# Side-chain swaps in a minibinder against a MarR family regulator

A helical protein surface that mixes nonpolar and charged side chains asks a binder to cover the former without stranding the latter away from water or a polar partner. The target here, a MarR family transcriptional regulator from Alphaproteobacteria, presented such a surface to a 64-residue minibinder. All structures and effects on binding were computed, and none was tested experimentally.

Target sequence: MDNDKNNQPSKLNDPTLFTFFNEIGIIDQLARTAFERVLPKGLTVPQFSVLNHFVRLGGPRTPAQLANSFQVSRATMTNTLKRLDDAGFIVAERDPNDGRSKKIDITQSGRDIREVAVGSLMPLLAEMSTRFDLSAIATLIPTLQAVRIELDNSRELAGEVAARQKDQ

Starting binder: SNMTADEYLIMILKKYKNGEISEEEFIKQYMMLYYFKNGVYETPYTDEDVKEFARQEIKKFLAQ

Predicted starting complex, target first:
């Protein structure tokens, strides 16, 4: 693991990585709480995110594809999709030639509520933009993106580490 | 309260027309709406393209 030309690998007691992940998690929770206070009644951030996915990227998608895209369990995505379906915001269509396949797509009602959700969030985002140091935040974006890309490319790392410790 | 993305756009266009916000401030708010609605990673347009879209929205609104 010692392959850095900077002379020193990160030490186990360096708080930087833990602090980084801890701050990200807390910020995410606080932002979700704030957003759900202004979203249309009964619409959660996970539900809104799925509707965004369909509007921005198109459908149809399977539940497995959606779970993978959002990096959540199939059970979590199935729960989110059930709530969206109960509200009439998505539809599930079975392939008549393959009864095991299910394709999820957004309905017009789902598009309409998504438009309301976007408009309802804008006054909150505008207020936040006057309270935050956006120039300082902008300098963080490249680093956040680099970490995201590395995590996305290294999805097997945890399993590799766990397997190595079991062999010892 | 609930409003649509289109209603929000009309609201900030009215504020601009009424002199309540500058063109620069309108463009900032339009860009925020645009990326929130369409996604940062999902659109092929540059920031300069989106600023031009905002200017075209002003032209369209004032021509009514």
């Amino acid at each position: 693991m010692d392959n850095d030309k900077n002379n020193q690998p990160s030490k186990l007691n360096d708080p930087t990585l833990f602090t980084f992940f801890n701050e990200i998690g807390i910020i995410d929770q606080l932002a979700r709480t704030a957003f759900e206070r202004v979203l249309p009644k009964g619409l959660t951030v996970p539900q809104f995110s799925v509707l965004n996915h369909f509007v921005r990227l198109g459908g149809p998608r399977t539940p497995a594809q959606l779970a993978n895209s959002f990096q959540v369990s199939r059970a979590t995505m199935t729960n989110t999709l059930k709530r969206l379906d109960d509200a009439g915001f998505i539809v599930a269509e079975r392939d008549p030639n393959d009864g095991r396949s299910k394709k999820i797509d957004i309905t017009q009602s789902g598009r309409d509520i998504r438009e309301v959700a976007v408009g309802s969030l804008m006054p909150l985002l505008a207020e936040m933009s006057t309270r935050f140091d956006l120039s300082a935040i902008a300098t963080l974006i490249p680093t956040l993106q680099a970490v995201r890309i590395e995590l996305d490319n290294s999805r097997e790392l945890a399993g590799e580490v766990a397997a190595r410790q079991k062999d010892q | 309260s609930n409003m649509t993305a289109d209603e929000y756009l009309i609201m900030i266009l009215k504020k601009y027309k009424n002199g309540e916000i500058s063109e620069e401030e309108f463009i900032k708010q339009y860009m925020m709406l645009y990326y929130f609605k369409n996604g940062v990673y999902e659109t092929p347009y540059t920031d300069e393209d989106v600023k031009e879209f905002a200017r075209q929205e002003i032209k369209k609104f004032l021509a009514q």

In the starting model, A5 and Y8 of the binder's first helix and M32, L33 and F36 of its second covered a nonpolar patch around target V118, M122 and L125. Target R56, R114 and E115 formed a charged rim.

## The nonpolar patch and its charged rim

With A5V + L33K applied, binding was predicted to weaken greatly. Binder A5 had rested against target V118 and L33 against M122, but the variant could not be placed reliably. Extra bulk at position 5 or a charge beside methionine could each have been responsible.

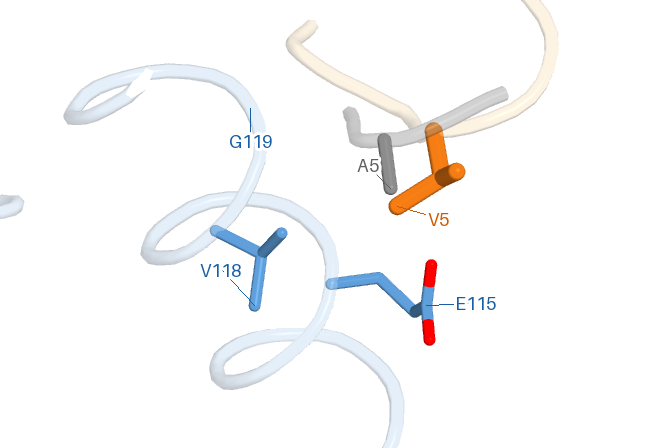
A5V overlaid on the earlier pose near target E115, V118 and G119, with the old side chain gray, the new one orange and target residues blue. The close-ups each come from a single predicted structure, whose polar contacts are dashed; the text follows the consensus of the predictions, so the two can differ.

For K37D + G39E, the computed verdict was impairment. Binder K37, on the second helix, had formed a salt bridge with target E115. Aspartate paired with R114 instead but brought its negative charge close to E115, a plausible penalty. Loop position 39 only grazed target R56 before and after.

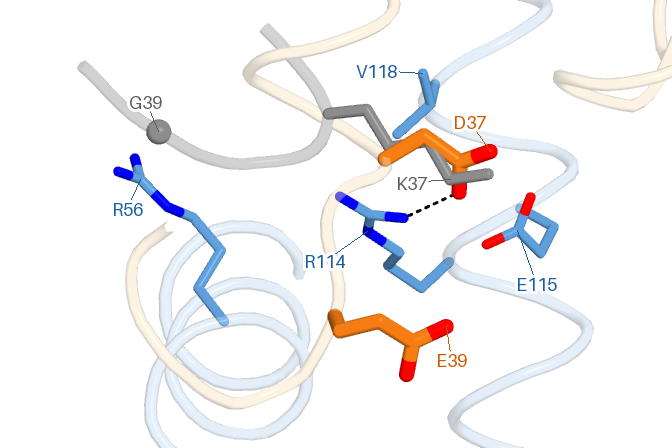
K37D + G39E with target R56, R114, E115 and V118.

The swap K37H tightened the predicted hold. Histidine gave up the salt bridge but kept the backbone hydrogen bond to target R114, added hydrogen bonds to R114 and E115, and lay against E115 and V118. Its ring can both donate and accept hydrogen bonds, which probably suited these adjacent opposite charges. This variant became the best design so far.

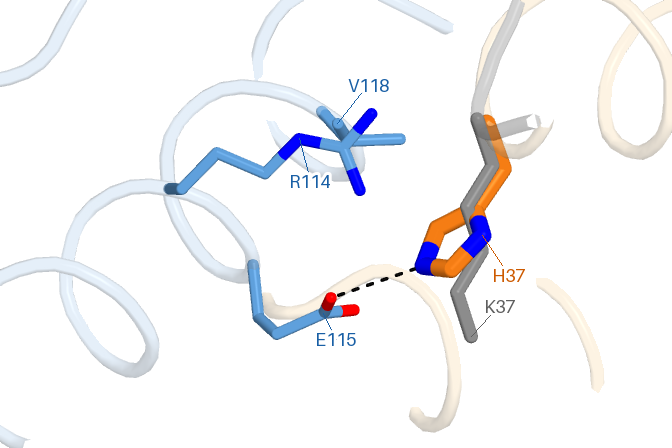
K37H with target R114, E115 and V118.

The binding outlook for N2L + Y35W + H37D was strongly negative, and no dependable pose emerged. Binder N2, in the opening loop, had touched target V116 and hydrogen-bonded to S120, while Y35 had only brushed R56. Replacing the histidine with an acid beside target E115 was a likely liability, though its effect was not isolated.

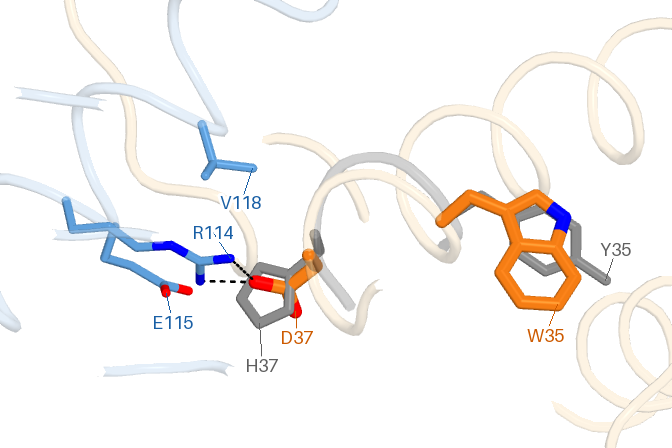
H37D + Y35W with target R114, E115 and V118.

T4Y + F36Y registered as a large predicted regression, again without a reliable placement. Binder T4 had leaned on target E115, and F36 had sat in a pocket of F48, V118, L121, M122 and L125. A hydroxyl in that oily pocket may have been costly, as may a bulky ring at position 4.

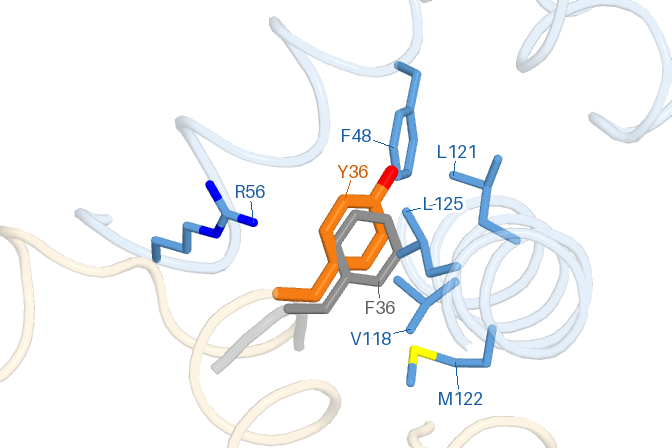
F36Y among target F48, R56, V118, L121, M122 and L125.

When K28R + F36L was applied, modelled binding strengthened, and both swaps were carried forward. On the second helix, K28 had made no lasting contact, whereas arginine reached target S129 with a hydrogen bond. Leucine retained the phenylalanine's nonpolar partners and its backbone hydrogen bond to target R56. The gain could have come from either swap or both.

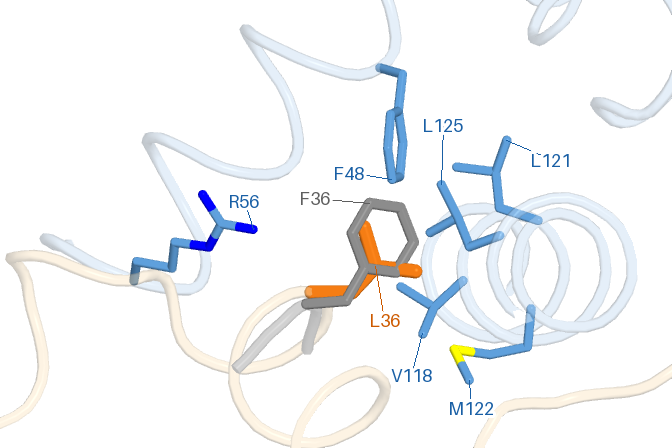
F36L among target F48, R56, V118, L121, M122 and L125.

Introducing T4V + L33E + Y35K brought a predicted verdict of severe impairment, with no trustworthy pose. Binder T4 had contacted target E115, L33 had covered M122, and Y35 had skimmed R56. Both variants that put a charge at position 33 fared very badly, suggesting a need for nonpolar cover there, although neither tested it alone.

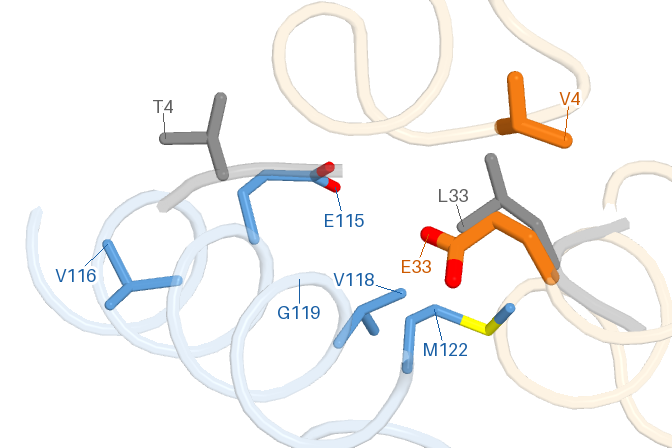
L33E + T4V overlaid on the earlier pose near target E115, V116, V118 and M122.

## The flanks of the patch

Y41F + E42D loosened the expected hold. In the loop after the second helix, binder E42 had lain against target R56 and L57, while the shorter aspartate scarcely reached L57. Position 41 remained marginal near target Q145, now without a hydroxyl. Lost reach was a plausible cause.

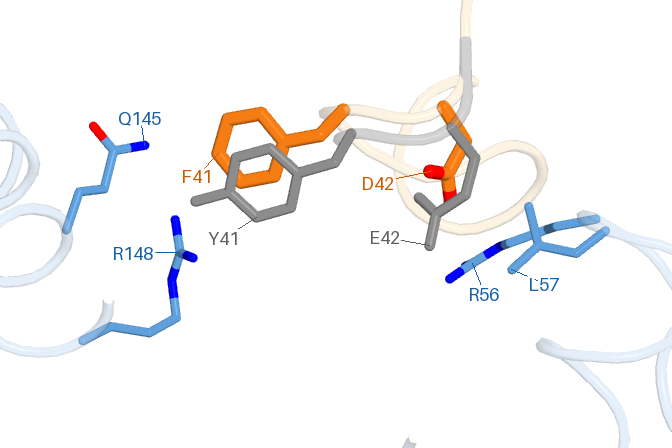
E42D + Y41F with target R56, L57, Q145 and R148.

For R28V, the binding outlook was likely negative. Valine could not hydrogen-bond to target S129 and only grazed L134, and binder L36 lost contact with target L125. New packing elsewhere did not compensate, which suggested that the long polar arginine was useful at this edge.

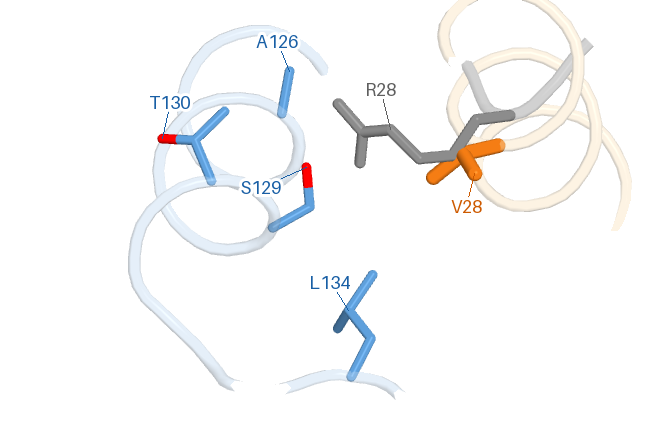
R28V with target A126, S129, T130 and L134.

D6Y + M32I + Y34H was a predicted improvement and became the best design so far. Binder positions 6 and 34 had no persistent target contact before or after. Isoleucine kept methionine's contacts with target M122 and L125 but released A126 and S129. Meanwhile, binder R28 gained a hydrogen bond to the backbone of target A126, and binder Q29 settled against that residue. The compact isoleucine may have made room for its neighbours, but no swap could be credited individually.

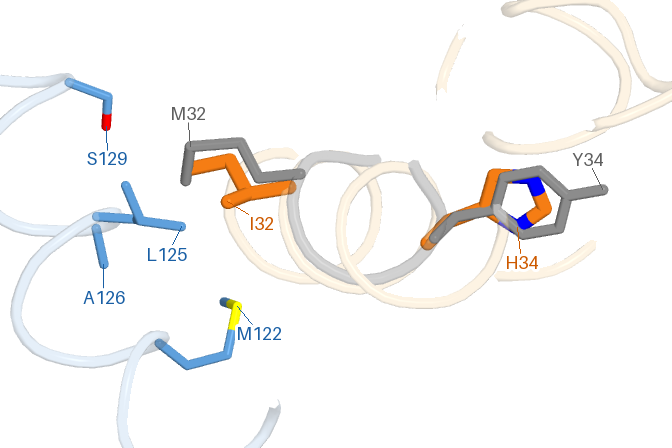
M32I + Y34H with target M122, L125, A126 and S129.

## Along the target's central helix

With A5L applied, binding was expected to weaken sharply. Leucine preserved alanine's backbone hydrogen bond with target E115 and its contact with V118. However, binder T4 and H37 both lost their contacts with E115, so the larger side chain probably disturbed a close fit.

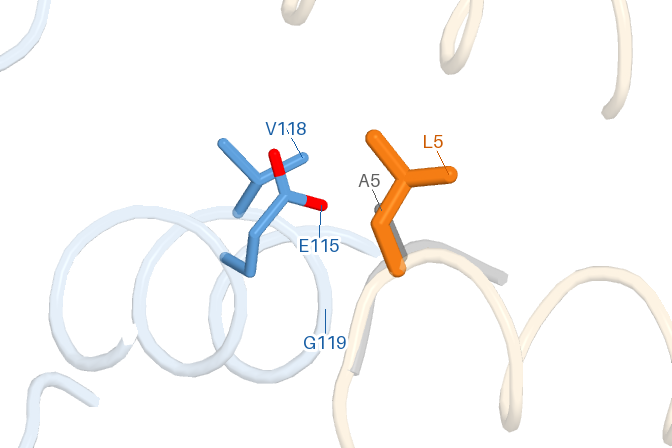
A5L with target E115, V118 and G119.

The modelled verdict on L36Y + H37Y was impairment. Binder Y36 stayed in the pocket but lost target M122. Y37 kept its packing and its bond to target E115, but of the hydrogen bonds to R114 only the backbone one survived. Either loss might have outweighed the contacts gained by the binder's opening loop.

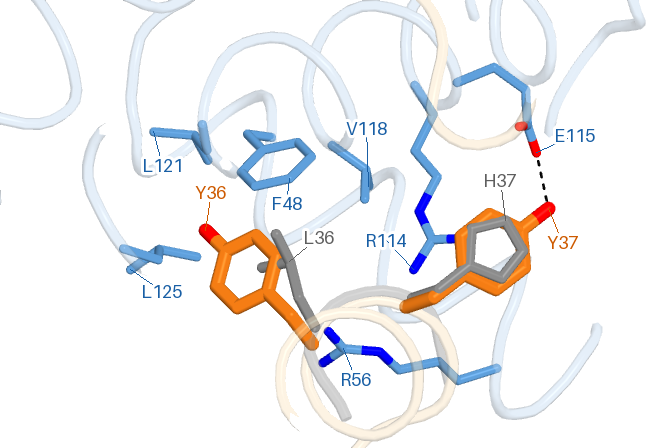
L36Y + H37Y with target F48, R56, R114, E115, V118, L121 and L125.

M3L left the predicted hold about the same and was not carried forward. Both side chains merely skimmed target E115, V116, G119 and S120 from the opening loop, so there was apparently little to gain or lose.

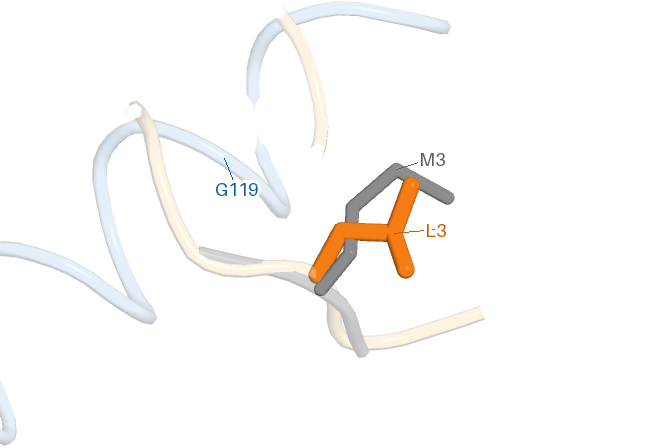
M3L beside target G119.

Y8F + R28E + L36V had a strongly negative binding outlook. Binder F8 still covered target M122 and P123, but E28 lost arginine's hydrogen bonds to A126 and S129. Of leucine's partners in the target pocket, V36 retained only V118. An underfilled pocket and the lost polar contacts seemed likelier causes than the missing hydroxyl at position 8.

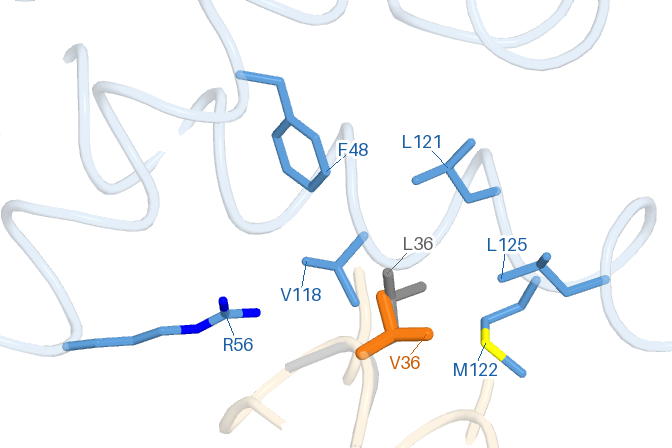
L36V among target F48, R56, V118, L121, M122 and L125.

Y8R was a computed regression from the best design so far. Arginine maintained contact with target M122 and P123 and added a hydrogen bond to the G119 backbone. Yet binder L36 lost target F48 and V118, suggesting that the new bond came at the expense of seating in the pocket.

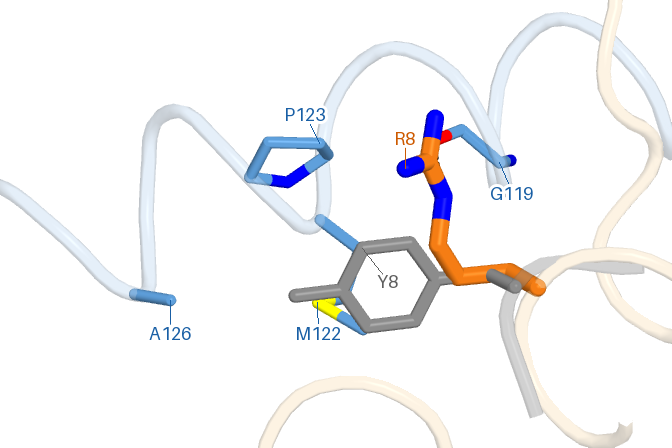
Y8R with target G119, M122, P123 and A126.

When S1Y + I32L + G39Y was applied, predicted binding weakened greatly. Binder position 1 still made no stable contact, L32 traded target L125 for A126 and S129, and Y39 came to rest on target R56. Elsewhere, binder L36, Y41 and E42 lost their links to target R56, Q145 and L57, respectively. Altered branching at position 32 or added bulk in the loop may have shifted that flank.

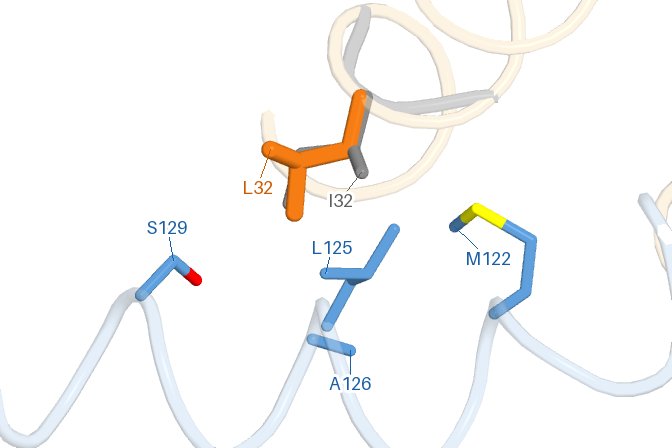
I32L with target M122, L125, A126 and S129.

For H37Q + K60E, the expected verdict was impairment. Glutamine kept the backbone bond to target R114 and packing with R114 and V118, but lost histidine's side-chain hydrogen bonds and all contact with E115. Binder position 60, on the third helix, had no regular target contact in either form, making position 37 the likelier cause.

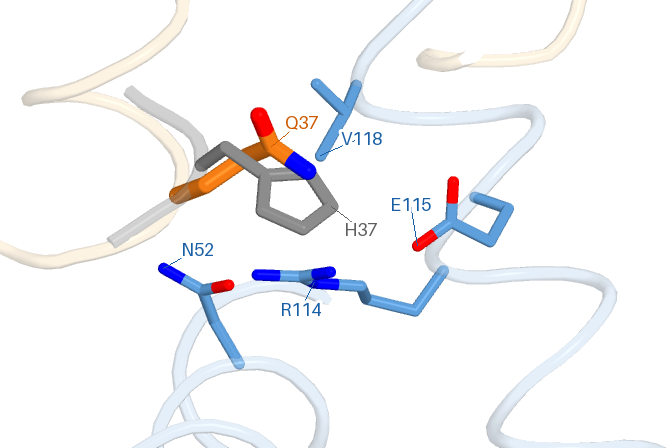
H37Q with target N52, R114, E115 and V118.

The swap Y8D made the modelled hold far looser and left no credible pose. The binder's tyrosine had covered target M122 and P123. A short, charged aspartate probably offered too little nonpolar surface and was costly to remove from water.

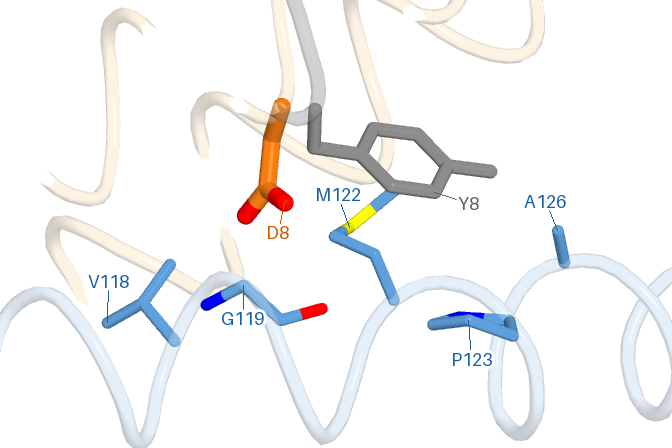
Y8D overlaid on the earlier pose near target V118, G119, M122, P123 and A126.

The binding outlook for I32V + N38S was strongly negative. Binder V32 still touched target M122 and L125, while position 38 went from grazing target R56 and R114 to grazing R114 alone. These local changes did little to explain so large a drop, although binder L36, Y41 and E42 again lost their links to target R56, Q145 and L57.

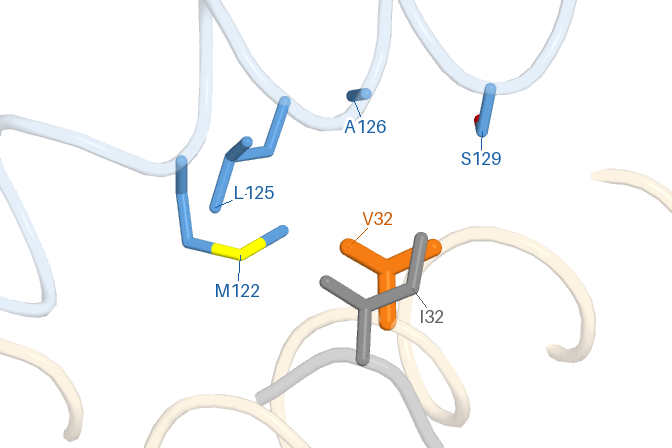
I32V with target M122, L125, A126 and S129.

## The interface as a whole

The best design overall carried D6Y + K28R + M32I + Y34H + F36L + K37H. It was predicted to bind far better than the starting design, with a confidently modelled interface.

Final binder: SNMTAYEYLIMILKKYKNGEISEEEFIRQYMILHYLHNGVYETPYTDEDVKEFARQEIKKFLAQ

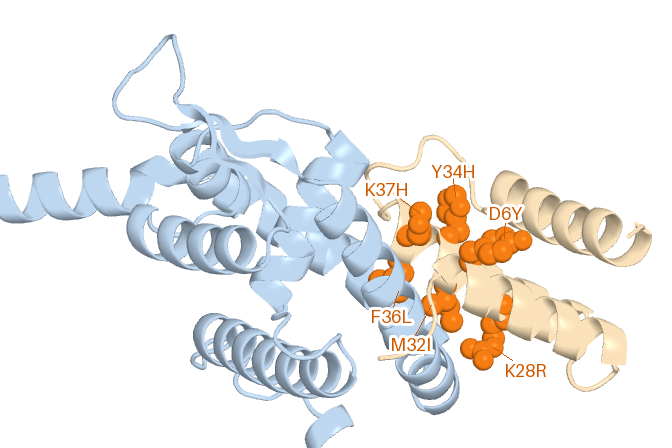
The final complex, with the target pale blue, the binder pale orange and side chains that differ from the start as orange spheres.

The predictions favored closely fitted nonpolar cover at the centre of the site: a small alanine at binder position 5 against target V118, an aromatic ring at position 8 over target M122 and P123, and leucine at position 36 in the pocket beside target F48. Binder I32 and L33 completed the cover of target M122, although positions 32, 33 and 36 were only ever changed alongside others.

At the edges, the models preferred binder H37 bridging target R114 and E115, R28 reaching target A126 and S129, and an unchanged Y41 and E42 near target Q145, R56 and L57. They disfavored added bulk at position 5, charge at position 8 and loss of the arginine at position 28. On the less direct evidence of combined swaps, they also argued against charge at position 33, tyrosine or valine at position 36, and aspartate at position 37.